Mutating a nanobody against maize ferredoxin-6

The target is chloroplastic ferredoxin-6 from Zea mays: VLHKVKLVGPDGTEHEFEAPDDTYILEAAETAGVELPFSCRAGSCSTCAGRMSAGEVDQSEGSFLDDGQMAEGYLLTCISYPKADCVIHTHKEEDLY

The starting nanobody, numbered sequentially along its chain, is: EVQLLESGGGEVQPGGSLRLSCAASGFISDYDLMHWYRQAPGKQREWVSTIFSGGSTYYASSVKGRFTISRDNAKNTLYLQMSSLRAEDTAVYYCAKNADEYSLDYDDYYWGQGTLVTVKP

Predicted complex (target, then binder):
């Protein structure tokens, strides 16, 4: 199933693409030509962090974020699958420290 | 305009159960995130639980295992099933939703008026 993913950069620039529900959002963004920060790609660091303001993802593979952070919309794009059409604010690693 | 109205609060004994409801009027998107917060007398409002549009749920550690958040999108209603209630759960409980698909700040959320839950022997 394809979902629409809208990324909102730190300067307000928007990128929109479709992502399958079995593809990590980071990988789908790279396929669409959108460059996002990453490091481990394993969900154990915060470099790929974003904050979702609408939608839902499955990031159950990750171990870095706690439940409170995920409830505020934080996600790791490197291990998050879209479960709905999403609006995600990118480059949010600094919010987590 | 979205309006949120909580109900179901009341006085309950320790170990008891209550089910809170939050009826929403106006537009509620299938993609909206919905939340429960609470504020005990003399304390800051604290996050309790969040449910995402597809059913993923998150809980504060103080309530995990005892509270269950749910939503009924057809009725525009958010629920919080509270079990094994304790004195420290006494608070005014608020439901909330993000103001729009871009809103990140809880100061921008729509908030209900609150419903009082008192856990008292």
């Amino acid at each position: 199933v394809l979902h629409k993913v809208k990324l909102v950069g730190p300067d307000g620039t928007e990128h929109e693409f479709e992502a399958p529900d079995d593809t990590y959002i980071l990988e789908a963004a790279e396929t669409a030509g959108v460059e996002l920060p990453f490091s481990c790609r394993a969900g154990s660091c915060s470099t790929c962090a974003g904050r979702m303001s609408a939608g839902e993802v499955d990031q159950s593979e990750g171990s870095f974020l706690d439940d409170g952070q995920m409830a505020e919309g934080y996600l790791l794009t490197c291990i998050s699958y879209p479960k709905a059409d999403c609006v995600i604010h990118t480059h949010k690693e600094e919010d987590l420290y | 305009e979205v309006q949120l109205l909580e109900s179901g609060g009341g006085e309950v004994q320790p170990g008891g159960s209550l089910r809170l409801s939050c009826a929403a009027s106006g537009f509620i998107s299938d993609y909206d995130l919905m939340h429960w917060y609470r504020q005990a007398p003399g304390k800051q409002r604290e996050w309790v639980s969040t449910i995402f549009s597809g059913g993923s749920t998150y809980y504060a550690s103080s309530v995990k295992g005892r509270f269950t958040i749910s939503r009924d999108n057809a009725k525009n209603t958010l629920y919080l099933q509270m079990s094994s209630l304790r004195a420290e759960d006494t608070a005014v409980y608020y439901c909330a939703k993000n103001a729009d698909e871009y809103s990140l700040d809880y100061d921008d959320y729509y908030w209900g008026q609150g419903t009082l839950v008192t856990v008292k022997p």

Every structure and every effect on binding described here comes from computation rather than experiment.

Is it worth changing the binder's Y to P at position 31, T to Y at position 50 and N to H at position 98? Y31 touches the target's G55 and D85, T50 rests on its A71, and N98 hydrogen-bonds to its S53 backbone. Probably not, as binding is predicted to fall. The variant has no reliable modelled position, and no single mutation can be blamed.

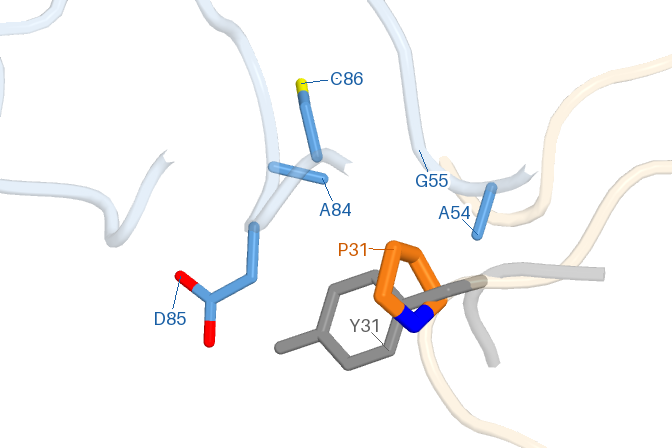
Y to P at position 31 near target G55 and D85, with the old side chain gray, the new one orange and target residues blue. The close-ups each come from a single predicted structure, whose polar contacts are dashed; only those that persist from model to model count as bonds in the text.

Would F to M at position 52, S to Y at position 56 and L to Y at position 104 weaken predicted binding? F52 lies against target M52, E56 and A71, S56 hydrogen-bonds to target E56, and L104 meets target R51, S53 and H89. Yes, weaker binding is expected. The new contacts are too uncertain to show why.

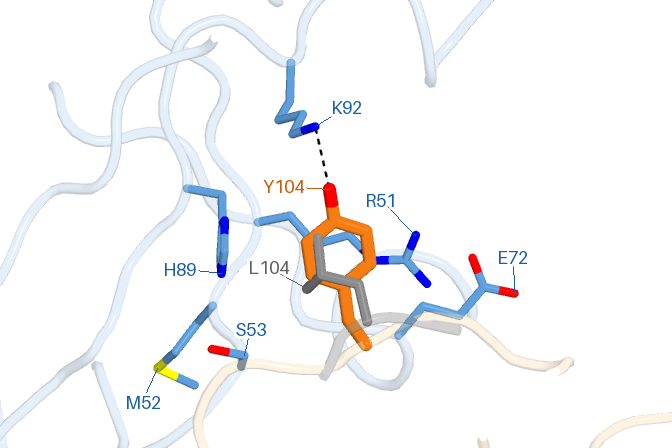
L to Y at position 104, with target R51, S53 and H89.

Do Y to D at position 31, E to P at position 101 and L to Y at position 104 improve recognition? Y31 and L104 make the contacts above, while E101 touches target S53 and V87. No, predicted recognition stays about the same. The arrangement is unresolved, though the result suggests that these three original side chains are dispensable here.

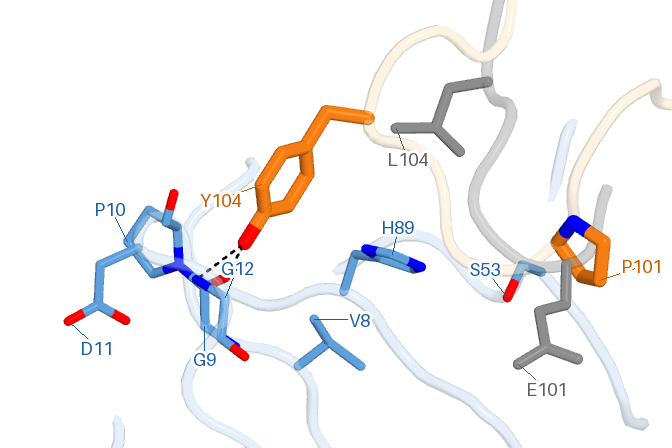
L to Y at position 104 and E to P at position 101, with the old binder overlaid on the new pose and target V8, S53 and H89.

Which way does S to D at position 53 shift computed affinity? This binder serine only grazes target G55 and E56. Neither way, with little change predicted. No dependable structure shows where the added negative charge goes.

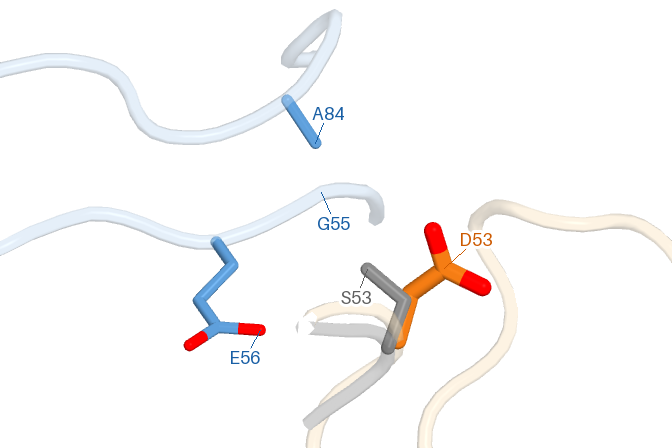
S to D at position 53, with target G55, E56 and A84.

Do L to Y at position 33, F to L at position 52 and S to H at position 103 sacrifice modelled binding strength? L33 and S103 brush the target around its S53, while F52 sits against its M52, E56 and A71. Probably, though the predicted loss is uncertain. Removing the aromatic ring at 52 might contribute, but there is no trustworthy pose to check.

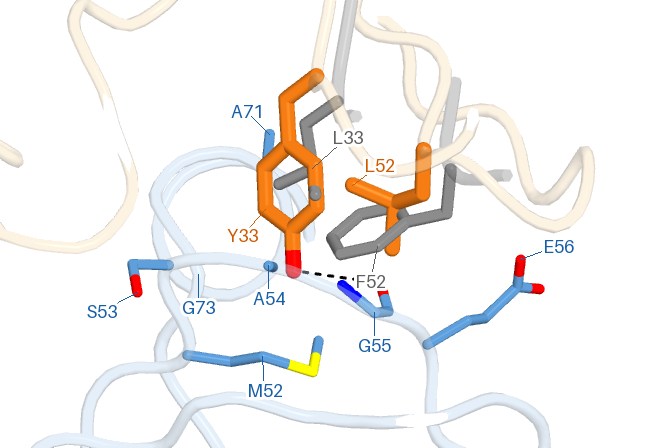
L to Y at position 33 and F to L at position 52, with target M52, E56 and A71.

Is Y to H at position 31 expected to be affinity-enhancing, affinity-reducing or neutral? This CDR1 tyrosine leans on target D85 and pairs its backbone with that of target G55. It is predicted to be neutral, so the starting design remains the current lead. Histidine touches target A54 and keeps the backbone hydrogen bond, which presumably has no need for tyrosine.

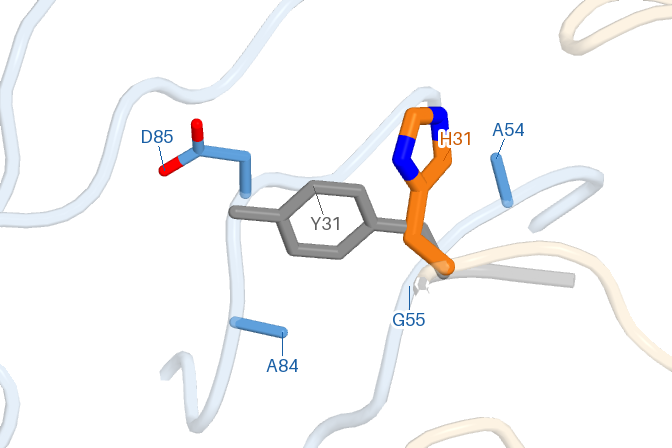
Y to H at position 31, with target A54, G55 and D85.

Is S to H at position 53 worth making, where the serine just skims target G55 and E56? Probably, yes. A gain in binding is predicted, and this variant becomes the current lead. Histidine itself hardly reaches target E56, but binder S56 gains a hydrogen bond to target K83, while contacts from F52 to target A71 and from Y102 to target H89 disappear. Any benefit seems indirect, perhaps through a repositioned CDR2 loop.

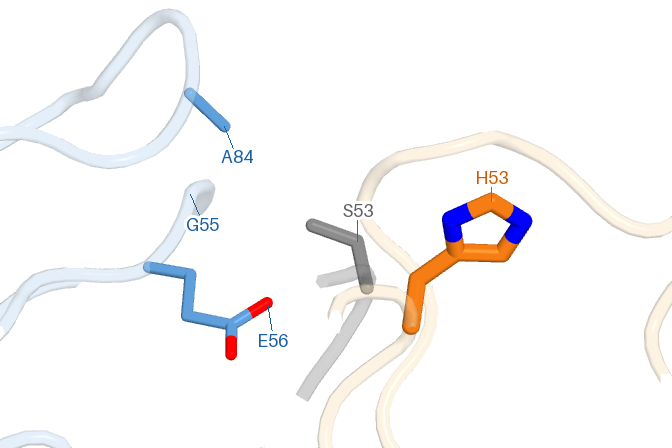
S to H at position 53, with target G55, E56 and A84.

Is a variant with F to Y at position 52, E to V at position 101 and L to Y at position 104 expected to bind less well than the current lead? F52 contacts target M52 and E56, E101 bonds through its backbone to target S53, and L104 lies on target R51 and S53. No, it is predicted to bind better, and all three mutations carry forward. Y52 keeps the ring contacts and adds a hydrogen bond to the target's M70 backbone, while V101 and Y104 make no lasting contact. That bond may help, but its effect is not isolated.

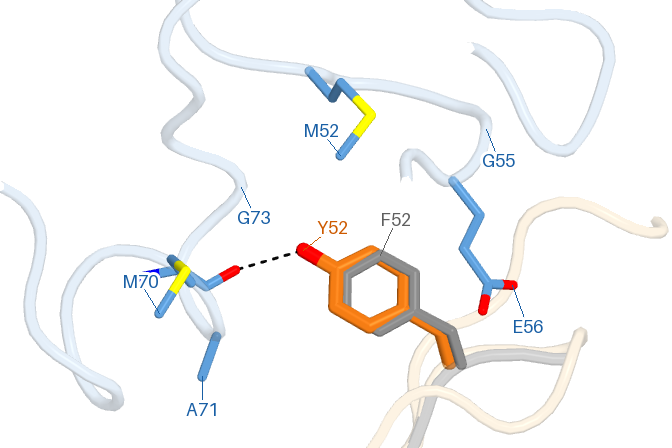
F to Y at position 52, with target M52, E56 and M70.

Does recognition improve with Y to F at position 52, G to R at position 54 and Y to E at position 106? Y52 holds that bond to target M70, G54 bonds through its backbone to target E56, and Y106 has no consistent partner. Yes, modelled recognition improves, making this the current lead. R54 keeps the backbone bond, lies along target E56 and A84, and hydrogen-bonds to the target's K83 backbone. Binder H53 also gains a backbone bond to E56. A long, positive side chain beside this glutamate plausibly helps, since F52 gives up a bond and E106 stays unengaged.

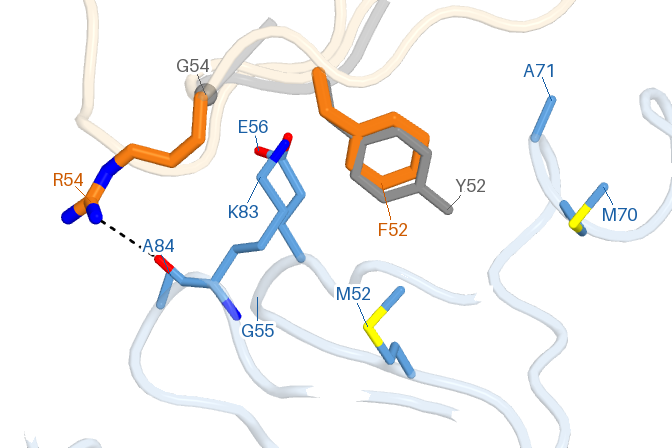
Y to F at position 52 and G to R at position 54, with target M52, E56, K83 and A84.

In which direction do F to Y at position 52, H to S at position 53 and E to Y at position 106 move predicted affinity? F52 rests on target M52 and E56, H53 bonds through its backbone to E56, and E106 holds nothing steadily. Computed affinity hardly moves, so the current lead stands. Y52 bonds to the backbones of target M70 and G73, serine preserves the E56 bond, and Y106 reaches target R51, M52, E72 and G73. Losses elsewhere, including Y104's bond to target M52, may offset these additions.

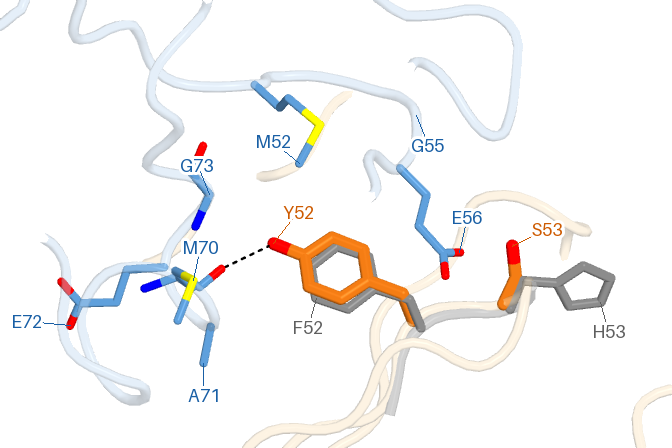
F to Y at position 52 and H to S at position 53, with target E56, M70 and G73.

Does S to N at position 56 cost computed binding strength? The serine hydrogen-bonds to target E56 and K83. Yes, a large loss is predicted, and the variant cannot be placed with confidence. Asparagine's branched amide may fit poorly where a small hydroxyl bridges two target residues.

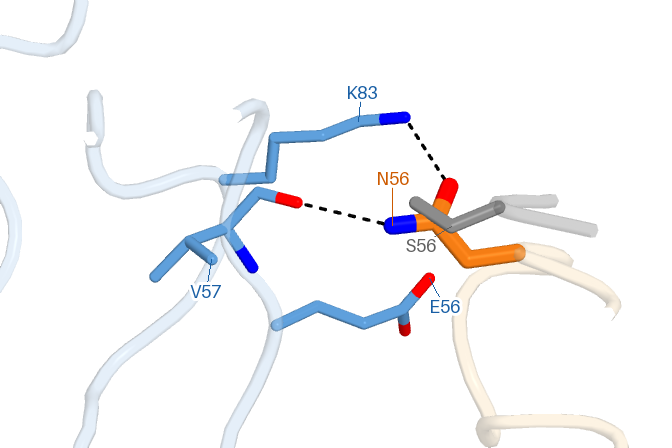
S to N at position 56, with target E56, V57 and K83.

How should we classify R to K at position 54, S to H at position 56 and Y to K at position 102? R54 and S56 both engage target E56 and K83, and Y102 covers target S53 and A54. The set is predicted to be strongly affinity-reducing. No clear pose emerges, but disturbing two partners of E56 at once is a possible cause.

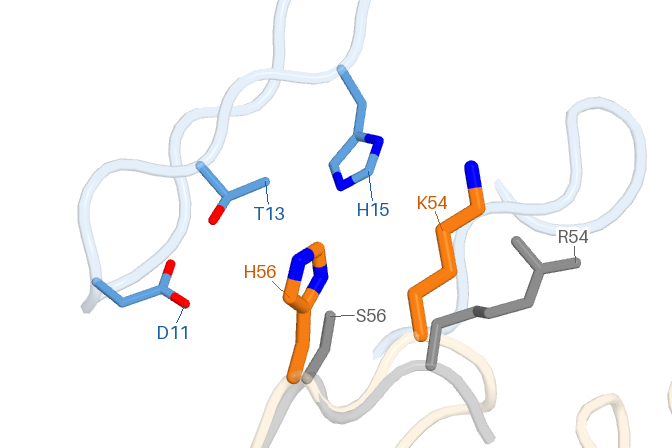
S to H at position 56 and R to K at position 54, with the old binder overlaid on the new pose and target D11, T13 and H15.

Are Y to N at position 31, S to M at position 56 and V to T at position 101 worthwhile? Y31 touches target G55, S56 bridges target E56 and K83, and V101 grazes target S53. Probably, yes. Predicted binding rises, and all three enter the current lead. M56 keeps the backbone bond to E56 and stretches across target E56, D58 and K83, while N31 and T101 make little or no contact. Flexible, unbranched methionine may follow this surface as asparagine cannot, although the gain belongs to the trio.

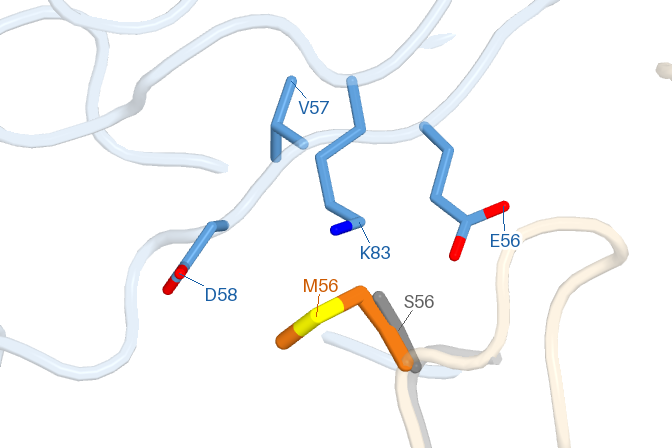
S to M at position 56, with target E56, D58 and K83.

Is the variant with T to W at position 50, F to N at position 52 and Y to N at position 59 predicted to bind less well? T50 meets target A71, F52 meets target M52 and E56, and Y59's backbone bonds to target D67. Yes, binding is expected to be far weaker. With no settled structure, crowding by tryptophan and loss of the phenyl ring are only candidate explanations.

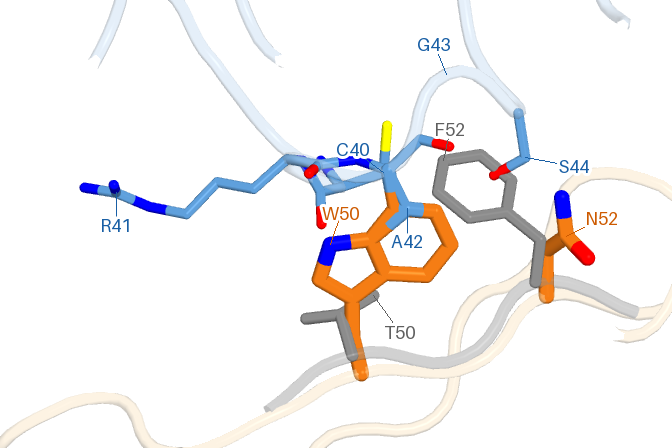
T to W at position 50 and F to N at position 52, with the old binder overlaid on the new pose and target C40 through S44.

Does Y to H at position 102 give better recognition? This CDR3 tyrosine spans target S53, A54 and G55 and hydrogen-bonds to the G55 backbone. No, predicted recognition is essentially unaffected, and tyrosine stays. Histidine retains that bond and the packing against target S53 and A54, suggesting that either polar ring can serve.

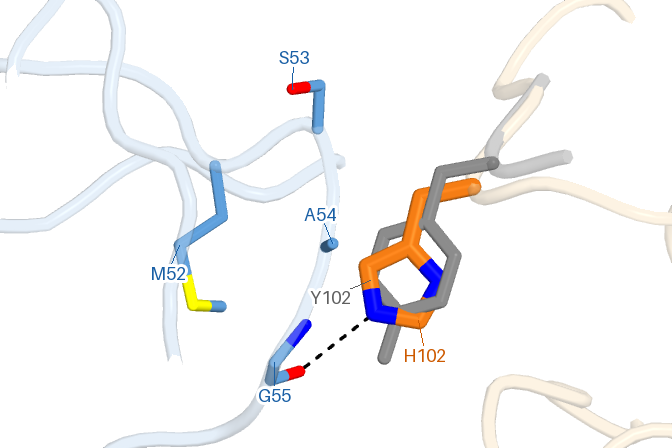
Y to H at position 102, with target S53, A54 and G55.

Where does M to Y at position 56 send modelled affinity? Methionine lies across target E56, D58 and K83. Sharply downward, according to the prediction. The new contacts are unknown, but a broad, rigid ring may be unable to fit a site that accepts small serine or pliable methionine.

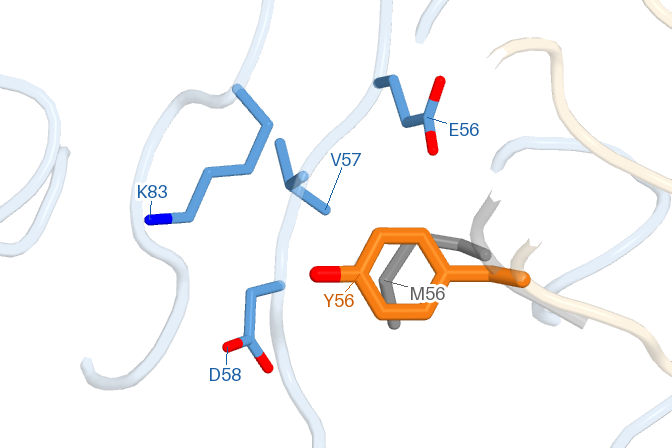
M to Y at position 56, with target E56, D58 and K83.

Do T to Y at position 50, F to K at position 52 and M to H at position 56 sacrifice predicted strength? Between them, the existing residues cover target A71, M52, E56, D58 and K83. Yes, computed binding falls steeply, with no reliable placement. Rings at 50 and 56 echo earlier losses, but their effects cannot be separated from the lysine's.

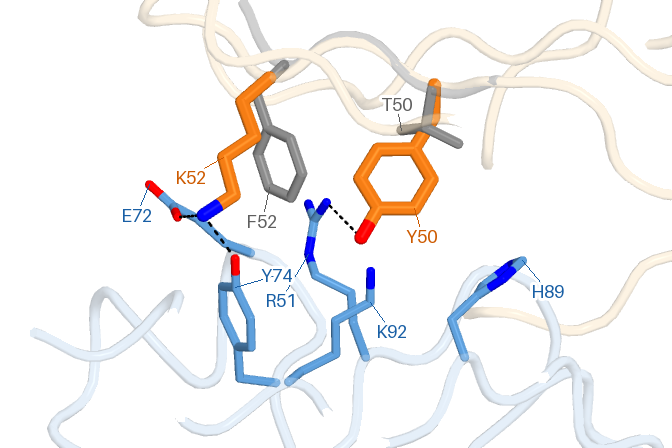
F to K at position 52 and T to Y at position 50, with the old binder overlaid on the new pose and target R51, E72 and Y74.

Are N to Y at position 31, F to Y at position 52 and M to N at position 56 together enhancing, reducing or neutral? N31 skims target A54 and G55, while F52 and M56 both press against target E56. They greatly reduce predicted affinity and leave the pose uncertain. Both tyrosines appear in earlier leads, so suspicion falls on N56, already costly as a lone replacement for serine.

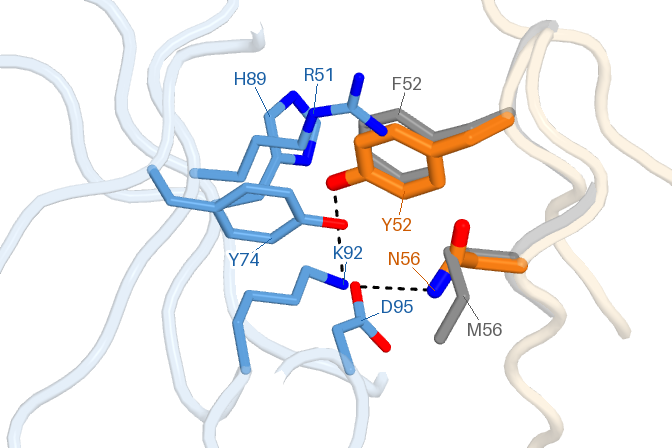
F to Y at position 52 and M to N at position 56, with the old binder overlaid on the new pose and target R51, Y74 and H89.

Is it worth making N to Y at position 31, R to G at position 54 and Y to L at position 104? N31 makes only glancing contact, R54 engages target E56, K83 and A84, and Y104 now touches target R51, A71, E72 and G73 and bonds to the M52 backbone. Probably not, as a large drop in binding is predicted. Y31 settles on target A54 and G55, but G54 keeps only its backbone bond and L104 reaches only target R51. The lost arginine and tyrosine contacts likely matter, in unknown proportions.

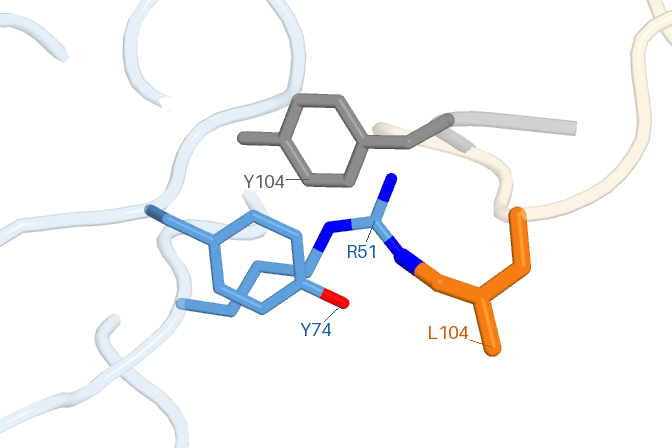
Y to L at position 104, with the old binder overlaid on the new pose and target R51 and Y74.

The best design overall differs from the start by carrying N31, H53, R54, M56, T101, Y104 and E106. It is predicted to bind far better, with moderate confidence in the modelled interface.

Its sequence is: EVQLLESGGGEVQPGGSLRLSCAASGFISDNDLMHWYRQAPGKQREWVSTIFHRGMTYYASSVKGRFTISRDNAKNTLYLQMSSLRAEDTAVYYCAKNADTYSYDEDDYYWGQGTLVTVKP

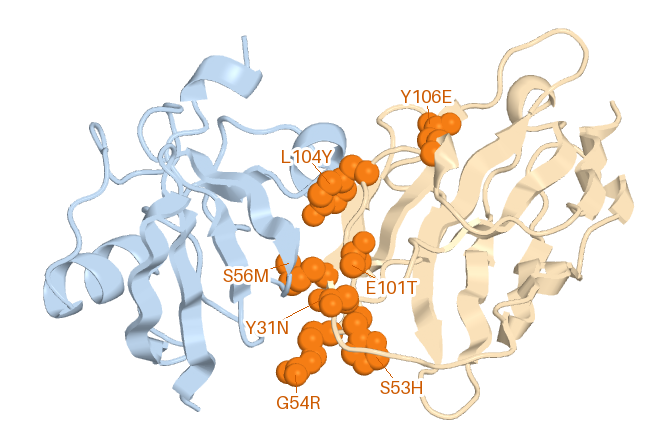
The final complex, with the target pale blue, the binder pale orange and side chains that differ from the start as orange spheres.

The predictions favor a binder whose CDR2 surrounds target E56 with backbone hydrogen bonds from positions 53 to 56. The preferred side chains are an aromatic F or Y at 52, a long arginine at 54 reaching target K83 and A84, and a slender methionine at 56, where serine also works. Histidine at 53 appears to help indirectly.

Beside that loop, binder W47, T50 and Y58 rest on the target helix from D67 to A71, and K64 forms a salt bridge with D67. In CDR3, the models favor a polar ring, Y or H, at 102 and tyrosine at 104, both bonding to target backbone, though the tyrosine's value is never isolated. Positions 31 and 101 look permissive.

The predictions argue most clearly against asparagine or tyrosine at 56. From combined mutations, they also caution against histidine there, bulky rings at 50, non-aromatic residues at 52, and giving up R54 and Y104 together.